Sequence changes in a nanobody directed at small ubiquitin-related modifier

The target is small ubiquitin-related modifier: MGDEKKSNETEHINLKVLGQDNAVVQFKIKKHTPLRKLMGAYCERAGLSMQVVRFRFDGTPINETDTPTSLGMEEGDTIEVYQQQTGGYC

The starting nanobody, numbered sequentially and not by an antibody scheme, is: QVQLVESGGGLVQAGGSLRLACIASGRTSSLTITAWFRQAPGKEREFVAAILSFDGSTYYGESVKGRFTISRDNAKNTVYLQMNRLKPEDTAVYFCAADQQNLVLSDDEGDYEFWGQGTQVTVSS

In silico complex, binder last:
């Protein structure tokens, strides 16, 4: 009764992050975890600041409070990363 | 690109305590999860504990729950395993493991990319 399942495939999704250098990094995340966690982890790995990059799914900007579930993401879906030095418009 | 070095192992009497450290070097800011595994002679490697970097969530193997505590010092790139009320059954080589892509607690050794060399813990009766 005590153990919480840690690698629960029904609650988790693997997502790909495609950088402008065409490098792909895959992350495992819970479907209800805010995507800001994934975006933060990507930026730490890539040496980028969250303030100078934008993340998009299916061409649409990802908000930090969005989740894989709220955006209807499926296993293996791709998030695209763009560096924007002048700030972003929607 | 990430190197893990364990320290703090040794010989201790049953009922005693030890504190292991896993010191990371290299691109350590990108580590998302760190864990301890152990392997006794003639046995399969066993999950001990894990900690997520971004929120400090922890998970423990059933045999160590309540006796061991995993913690992280982000400023020192170090993860500790505090082992209390040690038993002879805790005798093993303890390995530090880490990953850069897993944002979910995991007891599966296959989910960890980086591994230390291990440190011996021996608990005498």
């Amino acid at each position: 009764m005590g153990d919480e399942k840690k690698s629960n495939e029904t609650e988790h999704i693997n997502l790909k992050v495609l950088g402008q250098d065409n490098a792909v990094v895959q992350f495992k995340i819970k479907k209800h975890t805010p995507l800001r966690k994934l975006m933060g982890a990507y930026c730490e790995r890539a040496g980028l600041s969250m303030q100078v990059v934008r993340f998009r799914f299916d061409g649409t900007p990802i908000n930090e409070t969005d989740t894989p579930t709220s955006l209807g993401m499926e296993e293996g879906d791709t998030i695209e990363v763009y560096q924007q030095q002048t700030g972003g418009y929607c | 690109q990430v190197q893990l070095v364990e320290s703090g192992g040794g010989l201790v009497q049953a009922g005693g305590s030890l504190r292991l450290a896993c010191i990371a070097s290299g691109r350590t800011s990108s580590l998302t999860i760190t864990a301890w595994f152990r392997q006794a002679p003639g046995k399969e490697r066993e999950f001990v504990a894990a900690i997520l970097s971004f929120d400090g969530s922890t998970y423990y193997g059933e045999s160590v729950k309540g006796r061991f505590t995993i913690s992280r010092d982000n400023a020192k790139n170090t993860v500790y395993l505090q082992m209390n009320r040690l038993k002879p059954e805790d005798t093993a080589v303890y390995f530090c493991a880490a990953d850069q892509q897993n944002l979910v607690l995991s007891d599966d050794e296959g989910d960890y990319e980086f591994w230390g060399q291990g440190t011996q813990v021996t608990v005498s009766s």

All structures and binding effects described here are computed predictions, not experimental findings.

The first variant, Q101->R with V104->D in the binder's CDR3, is evaluated for its effect on binding, and the prediction is favorable. V104 offers only a nonpolar surface to target H12, K28, I29 and K30, whereas aspartate hydrogen-bonds to target T33 and the K30 backbone, placing a negative charge in a lysine-rich region. R101 gives up the glutamine's hydrogen bond to the backbone of target Q26, but lies against Q26 and F27 and keeps the main-chain bond to K28. The binder also shifts its position, so the gain may have several sources. This variant becomes the template, the best design so far, on which further changes are made.

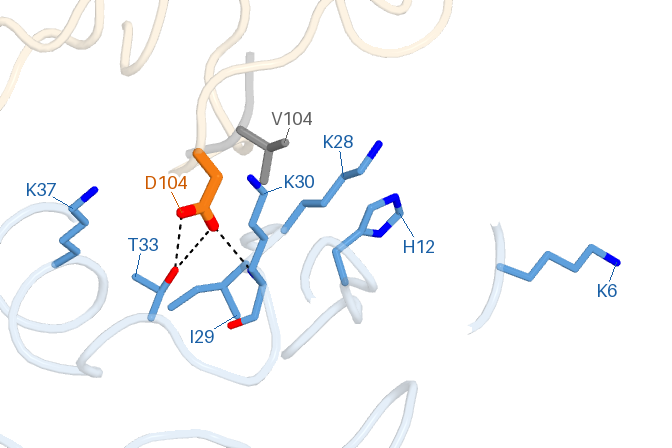
V104->D near target K30 and T33, with the old side chain in gray, the new one in orange and target residues in blue. These views use one predicted model apiece and draw its polar contacts as dashes; the discussion ignores those that don't recur across predictions.

Taken as a whole, the variant with S30->I and L31->I in CDR1 may well bind more tightly than the template, according to the model. I30 rests on target R45 as the serine does, though without its backbone hydrogen bond, and position 31 has no lasting contact in either form. Isoleucine may cover the aliphatic part of the arginine better. Elsewhere, binder F54 reaches target R36, and binder Q100 exchanges a backbone hydrogen bond with R45 for a side-chain one. Both changes are carried forward.

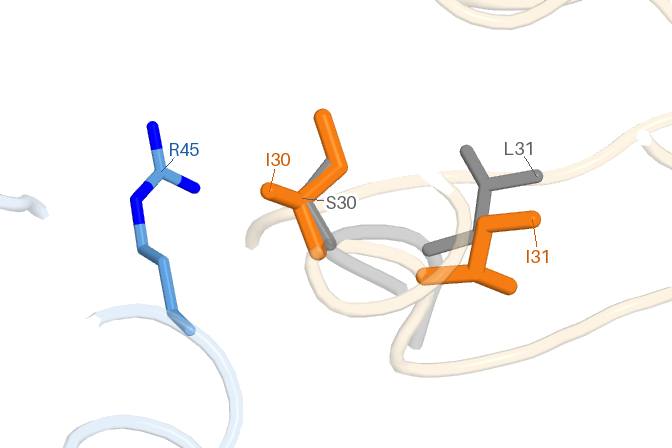
S30->I and L31->I, shown with target R45.

The computed outcome of Y59->N in CDR2 with D104->R in CDR3 is a strongly destabilized complex. No reliable binding geometry emerges, so the new contacts cannot be described. Since Y59 has no steady contact in the template, the likelier cause is the replacement of a hydrogen-bonding aspartate by a long, positive side chain beside target K30. The template is retained.

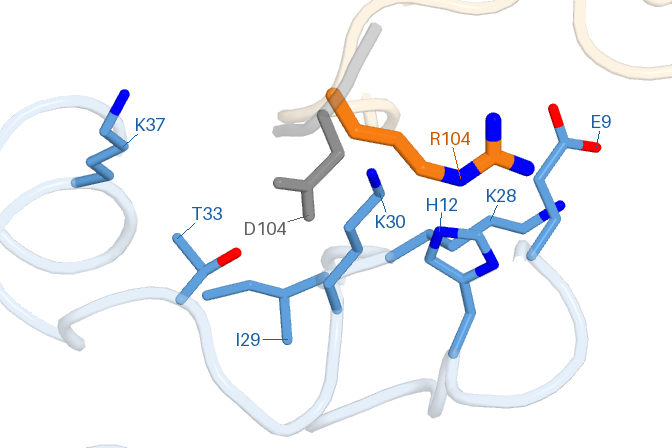
D104->R, shown with target H12, K30, T33 and K37.

With I30->S in CDR1 and S57->E in CDR2, binding is expected to stay about level with the template. Position 57, previously without a steady partner, forms a salt bridge with target K37. The restored S30 still touches target R45, but binder Q100 loses its hydrogen bond to that residue. A gain at one site may offset a loss at the other, or both changes may matter little. Neither is adopted here.

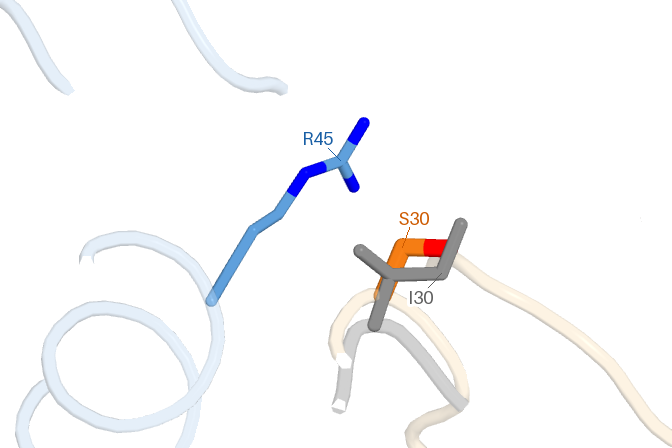
I30->S, shown with target R45.

On a first reading of the prediction, L105->Y with D107->W in CDR3 seems to hurt binding badly. Neither original residue has a persistent contact, and of the new aromatic side chains Y105 only grazes target K30 while W107 finds no steady partner. The contacts do not explain so large a loss, and the template stands.

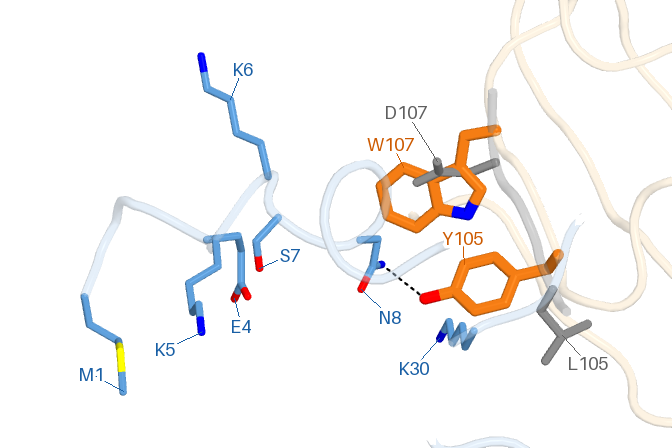
L105->Y and D107->W, shown with the target's N-terminal residues and K30.

For R101->N with D104->V, the predicted verdict is a loss. N101 keeps the main-chain bond to target K28 and trades contact with Q26 for contact with F27 and a hydrogen bond to R45. Valine returns to its place against target H12, K28, I29 and K30, but its side chain cannot bond to T33 or the K30 backbone. The result is consistent with those polar contacts being worth more than nonpolar packing, although N101 may contribute. Both changes are dropped.

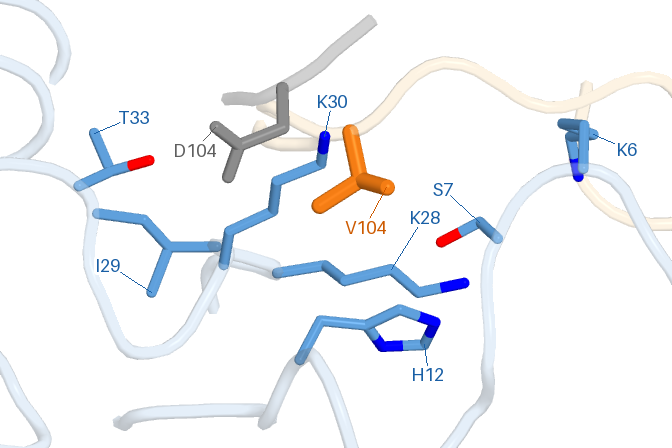
D104->V, shown with target H12, K28, I29, K30 and T33.

The pairing of S29->D in CDR1 with D104->E is evaluated next, and the computed call is strongly unfavorable. Glutamate preserves the aspartate's hydrogen bonds and adds a salt bridge to target K37, so its contacts alone do not account for the loss. Binder S29 lies against target E44, whereas D29 loses that contact and only brushes R45. Repulsion from E44 is one plausible cause, and strain in fitting the longer glutamate is another. The template is unchanged.

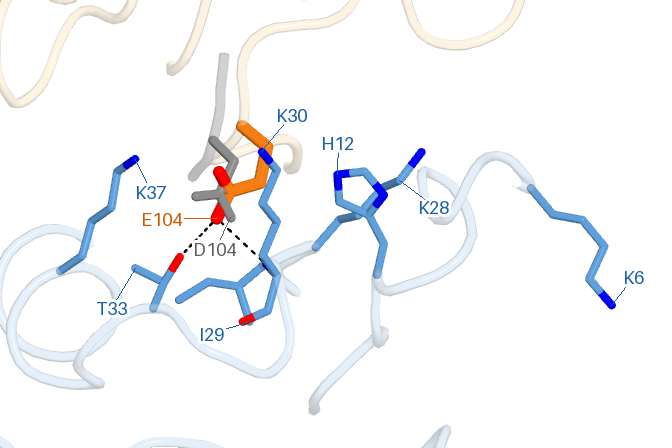
D104->E, shown with target H12, K30, T33 and K37.

As modelled, the variant with R27->Y in CDR1 and D104->T may well bind less tightly than the template. Y27 removes a positive charge from the vicinity of target R45 but makes no stable contact of its own. T104 hydrogen-bonds to target H12 and touches I29 and K30, while the bonds to T33 and the K30 backbone disappear. Any relief of repulsion apparently fails to cover the cost, and the variant is set aside.

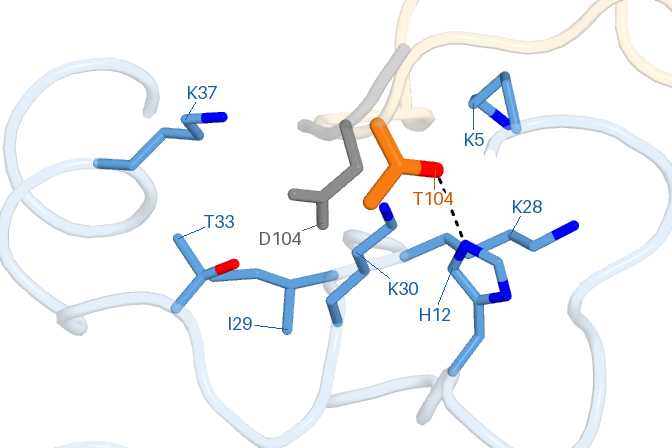
D104->T, shown with target H12, I29, K30 and T33.

The predicted outcome of R101->Y with L103->I in CDR3 is a less stable complex. Both positions keep their main-chain bonds to target K28. Tyrosine meets target Q26 as arginine does, and isoleucine retains the leucine's hydrophobic partners, target F27, I29 and L38, while adding K37. Further away, binder F54 loses target R36, and the hydrogen bonds around target R45 rearrange. A β-branched residue may fit the hydrophobic site less well, but such similar contacts leave the cause uncertain. Neither change is kept.

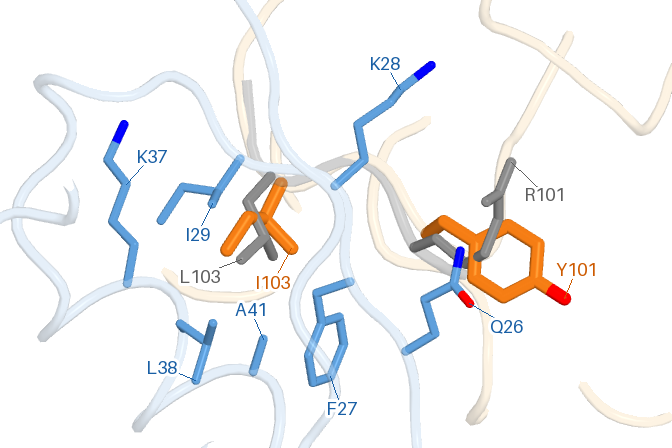
L103->I and R101->Y, shown with target Q26, F27, K28, I29 and L38.

Once S57->E in CDR2 and N102->T in CDR3 are introduced, binding is expected to increase relative to the template. E57 again forms the salt bridge to target K37 that serine cannot make, while position 102 only skims target K28 before and after. The salt bridge is therefore the more evident source of the gain, though it is not tested alone. Its earlier neutral result alongside I30->S would fit a benefit from I30 as well. E57 and T102 both enter the template.

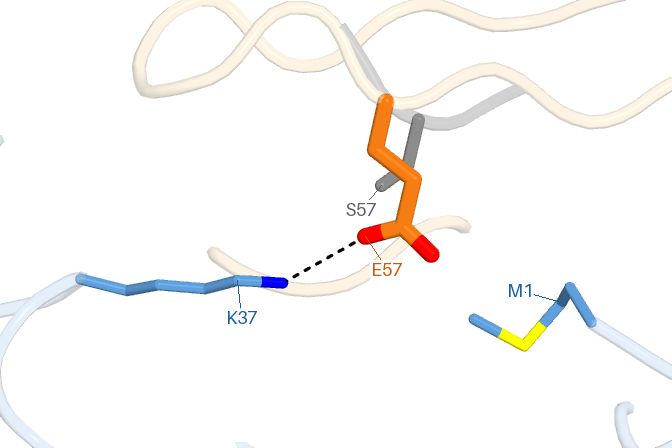
S57->E, shown with target M1 and K37.

In the model, R101->Y with D104->G seems to hurt binding severely. Glycine has no side chain to replace the aspartate's hydrogen bonds and makes only glancing contact with the target. The binder shifts, with Y101 leaving target Q26 for V25, F27 and R45, and the bridge from binder E57 to target K37 breaks. Although the tyrosine gains a hydrogen bond to R45, the pair appears to disturb contacts well beyond CDR3. The template stays as it is.

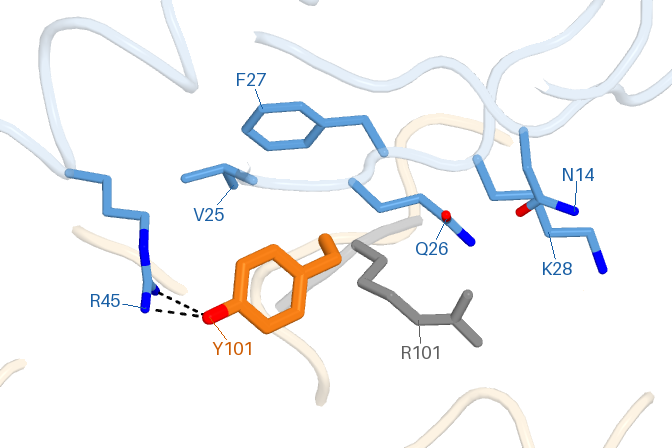
R101->Y, shown with target V25, Q26, F27, K28 and R45.

For F54->Y in CDR2 with D104->I, the computed verdict is a large loss. F54 lies across R36, K37 and G40 of the target helix, whereas tyrosine retains only K37. I104 behaves like valine, contacting target H12, K28, I29 and K30 without the aspartate's hydrogen bonds. Either loss could contribute, and neither change is carried forward.

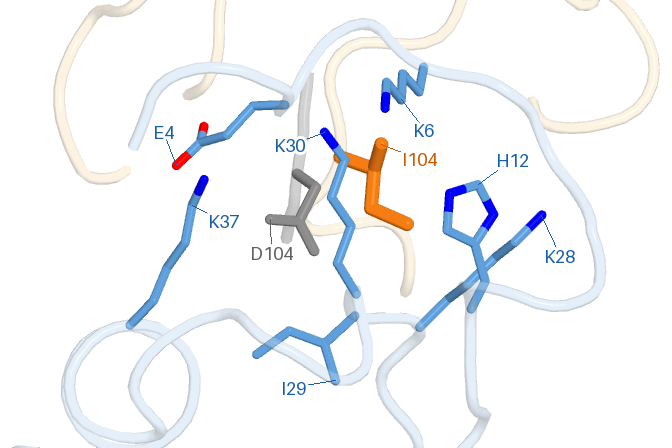
D104->I, shown with target H12, K28, I29 and K30.

When T102->H with D104->G is assessed for its effect on binding, the prediction is strongly unfavorable. Histidine makes fuller contact with target K28 than threonine does, but the salt bridge from binder D111 to that lysine is lost. Glycine again forfeits the bonds to target T33 and the K30 backbone. A new bridge between binder D55 and target K37 apparently cannot compensate, and the template is retained.

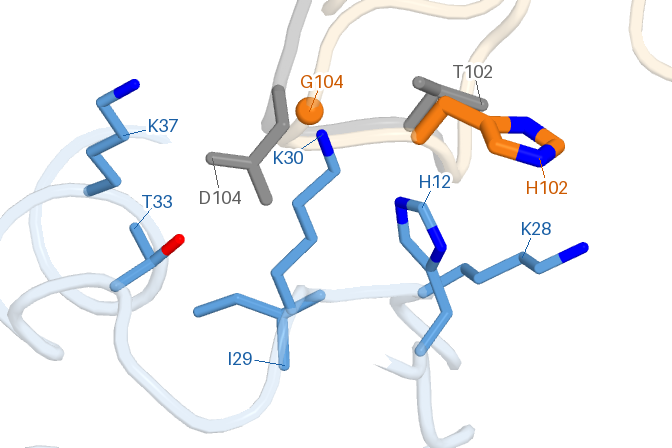
D104->G and T102->H, shown with target K28, K30 and T33.

Taken together, F54->L in CDR2 and D107->G in CDR3 give a variant predicted to bind about as tightly as the template. Leucine keeps contact with target K37 and G40 but no longer reaches R36, and position 107 has no steady contact either way. This suggests that a nonpolar side chain at position 54 need not be aromatic. With no clear gain, the template stands.

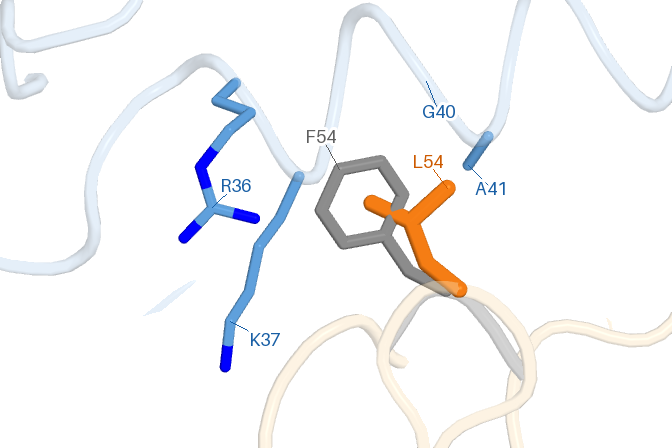
F54->L, shown with target R36, K37, G40 and A41.

The modelled outcome of R101->N with D108->V in CDR3 is a greatly destabilized complex. In the template, R101 lies against target Q26 and pairs with the K28 backbone, while D108 has no regular partner on the target. The variant cannot be placed with confidence, so no new contacts explain the result. An altered loop conformation is possible, and both changes are discarded.

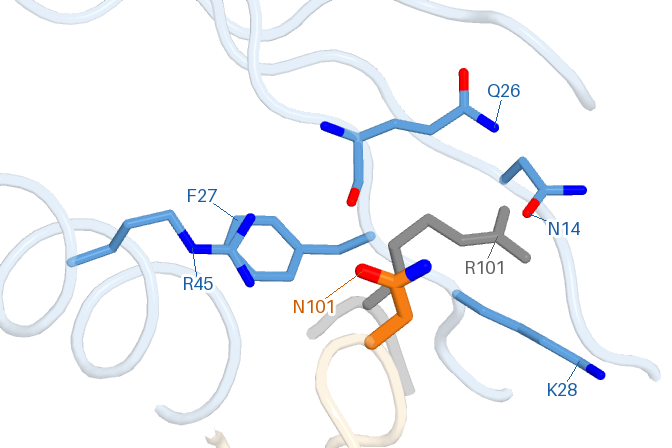
R101->N, shown with target Q26, F27, K28 and R45.

With R27->T in CDR1 and F54->Y in CDR2, binding is expected to decrease relative to the template. Threonine removes the like charge near target R45 without forming a steady contact, and tyrosine here keeps the phenylalanine's contacts with target R36, K37 and G40. The contacts offer no clear reason for the decline, and neither change is adopted.

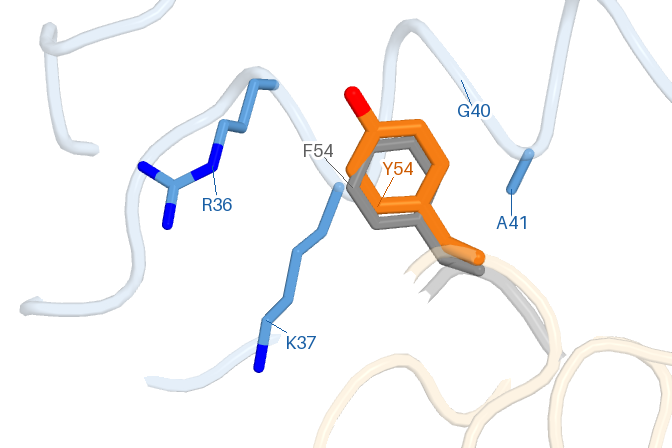
F54->Y, shown with target R36, K37, G40 and A41.

The best design overall carries S30->I, L31->I, S57->E, Q101->R, N102->T and V104->D. Its interface is modelled with confidence, and it is predicted to bind far better than the starting nanobody.

Its sequence is: QVQLVESGGGLVQAGGSLRLACIASGRTSIITITAWFRQAPGKEREFVAAILSFDGETYYGESVKGRFTISRDNAKNTVYLQMNRLKPEDTAVYFCAADQRTLDLSDDEGDYEFWGQGTQVTVSS

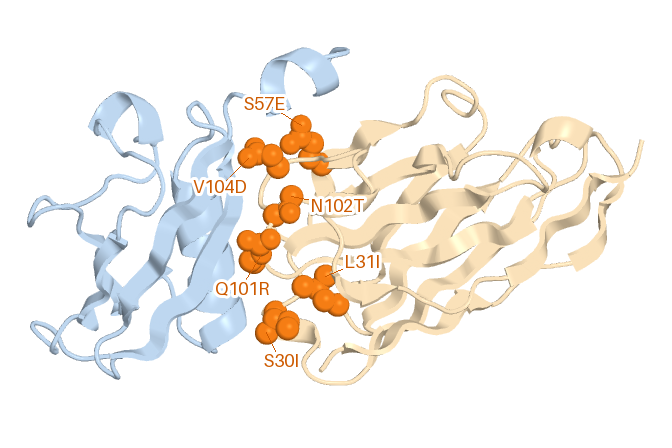
The whole final complex, with the target in pale blue, the binder in pale orange and the side chains that differ from the start as orange spheres.

The predictions favor a binder whose CDR3 pairs with the target strand at K28 through the main chain of positions 101 and 103. They favor arginine at 101 against target Q26, leucine at 103 against target F27, I29 and L38, and an acidic residue at 111 beside target K28. The most consistent preference is for aspartate at 104, a short hydrogen-bond acceptor for target T33 and the K30 backbone. Every variant that replaces it fares worse, even with glutamate, although each also carries a second change.

Along the target helix, the favored design places nonpolar side chains at binder positions 30 and 54, with phenylalanine or apparently leucine serving at 54. Glutamate at 57 pairs with target K37, and glutamine at 100 hydrogen-bonds to target R45. Subject to the same caution about paired changes, the predictions discourage asparagine or tyrosine at binder position 101, isoleucine at 103, tyrosine at 54, aspartate at 29 beside target E44, and large aromatics at 105 and 107. Neither variant that removes binder R27 improves, despite its like charge near target R45. Overall, they favor acidic side chains of the right reach beside the target's lysines, with the strand pairing and its hydrophobic contacts left intact.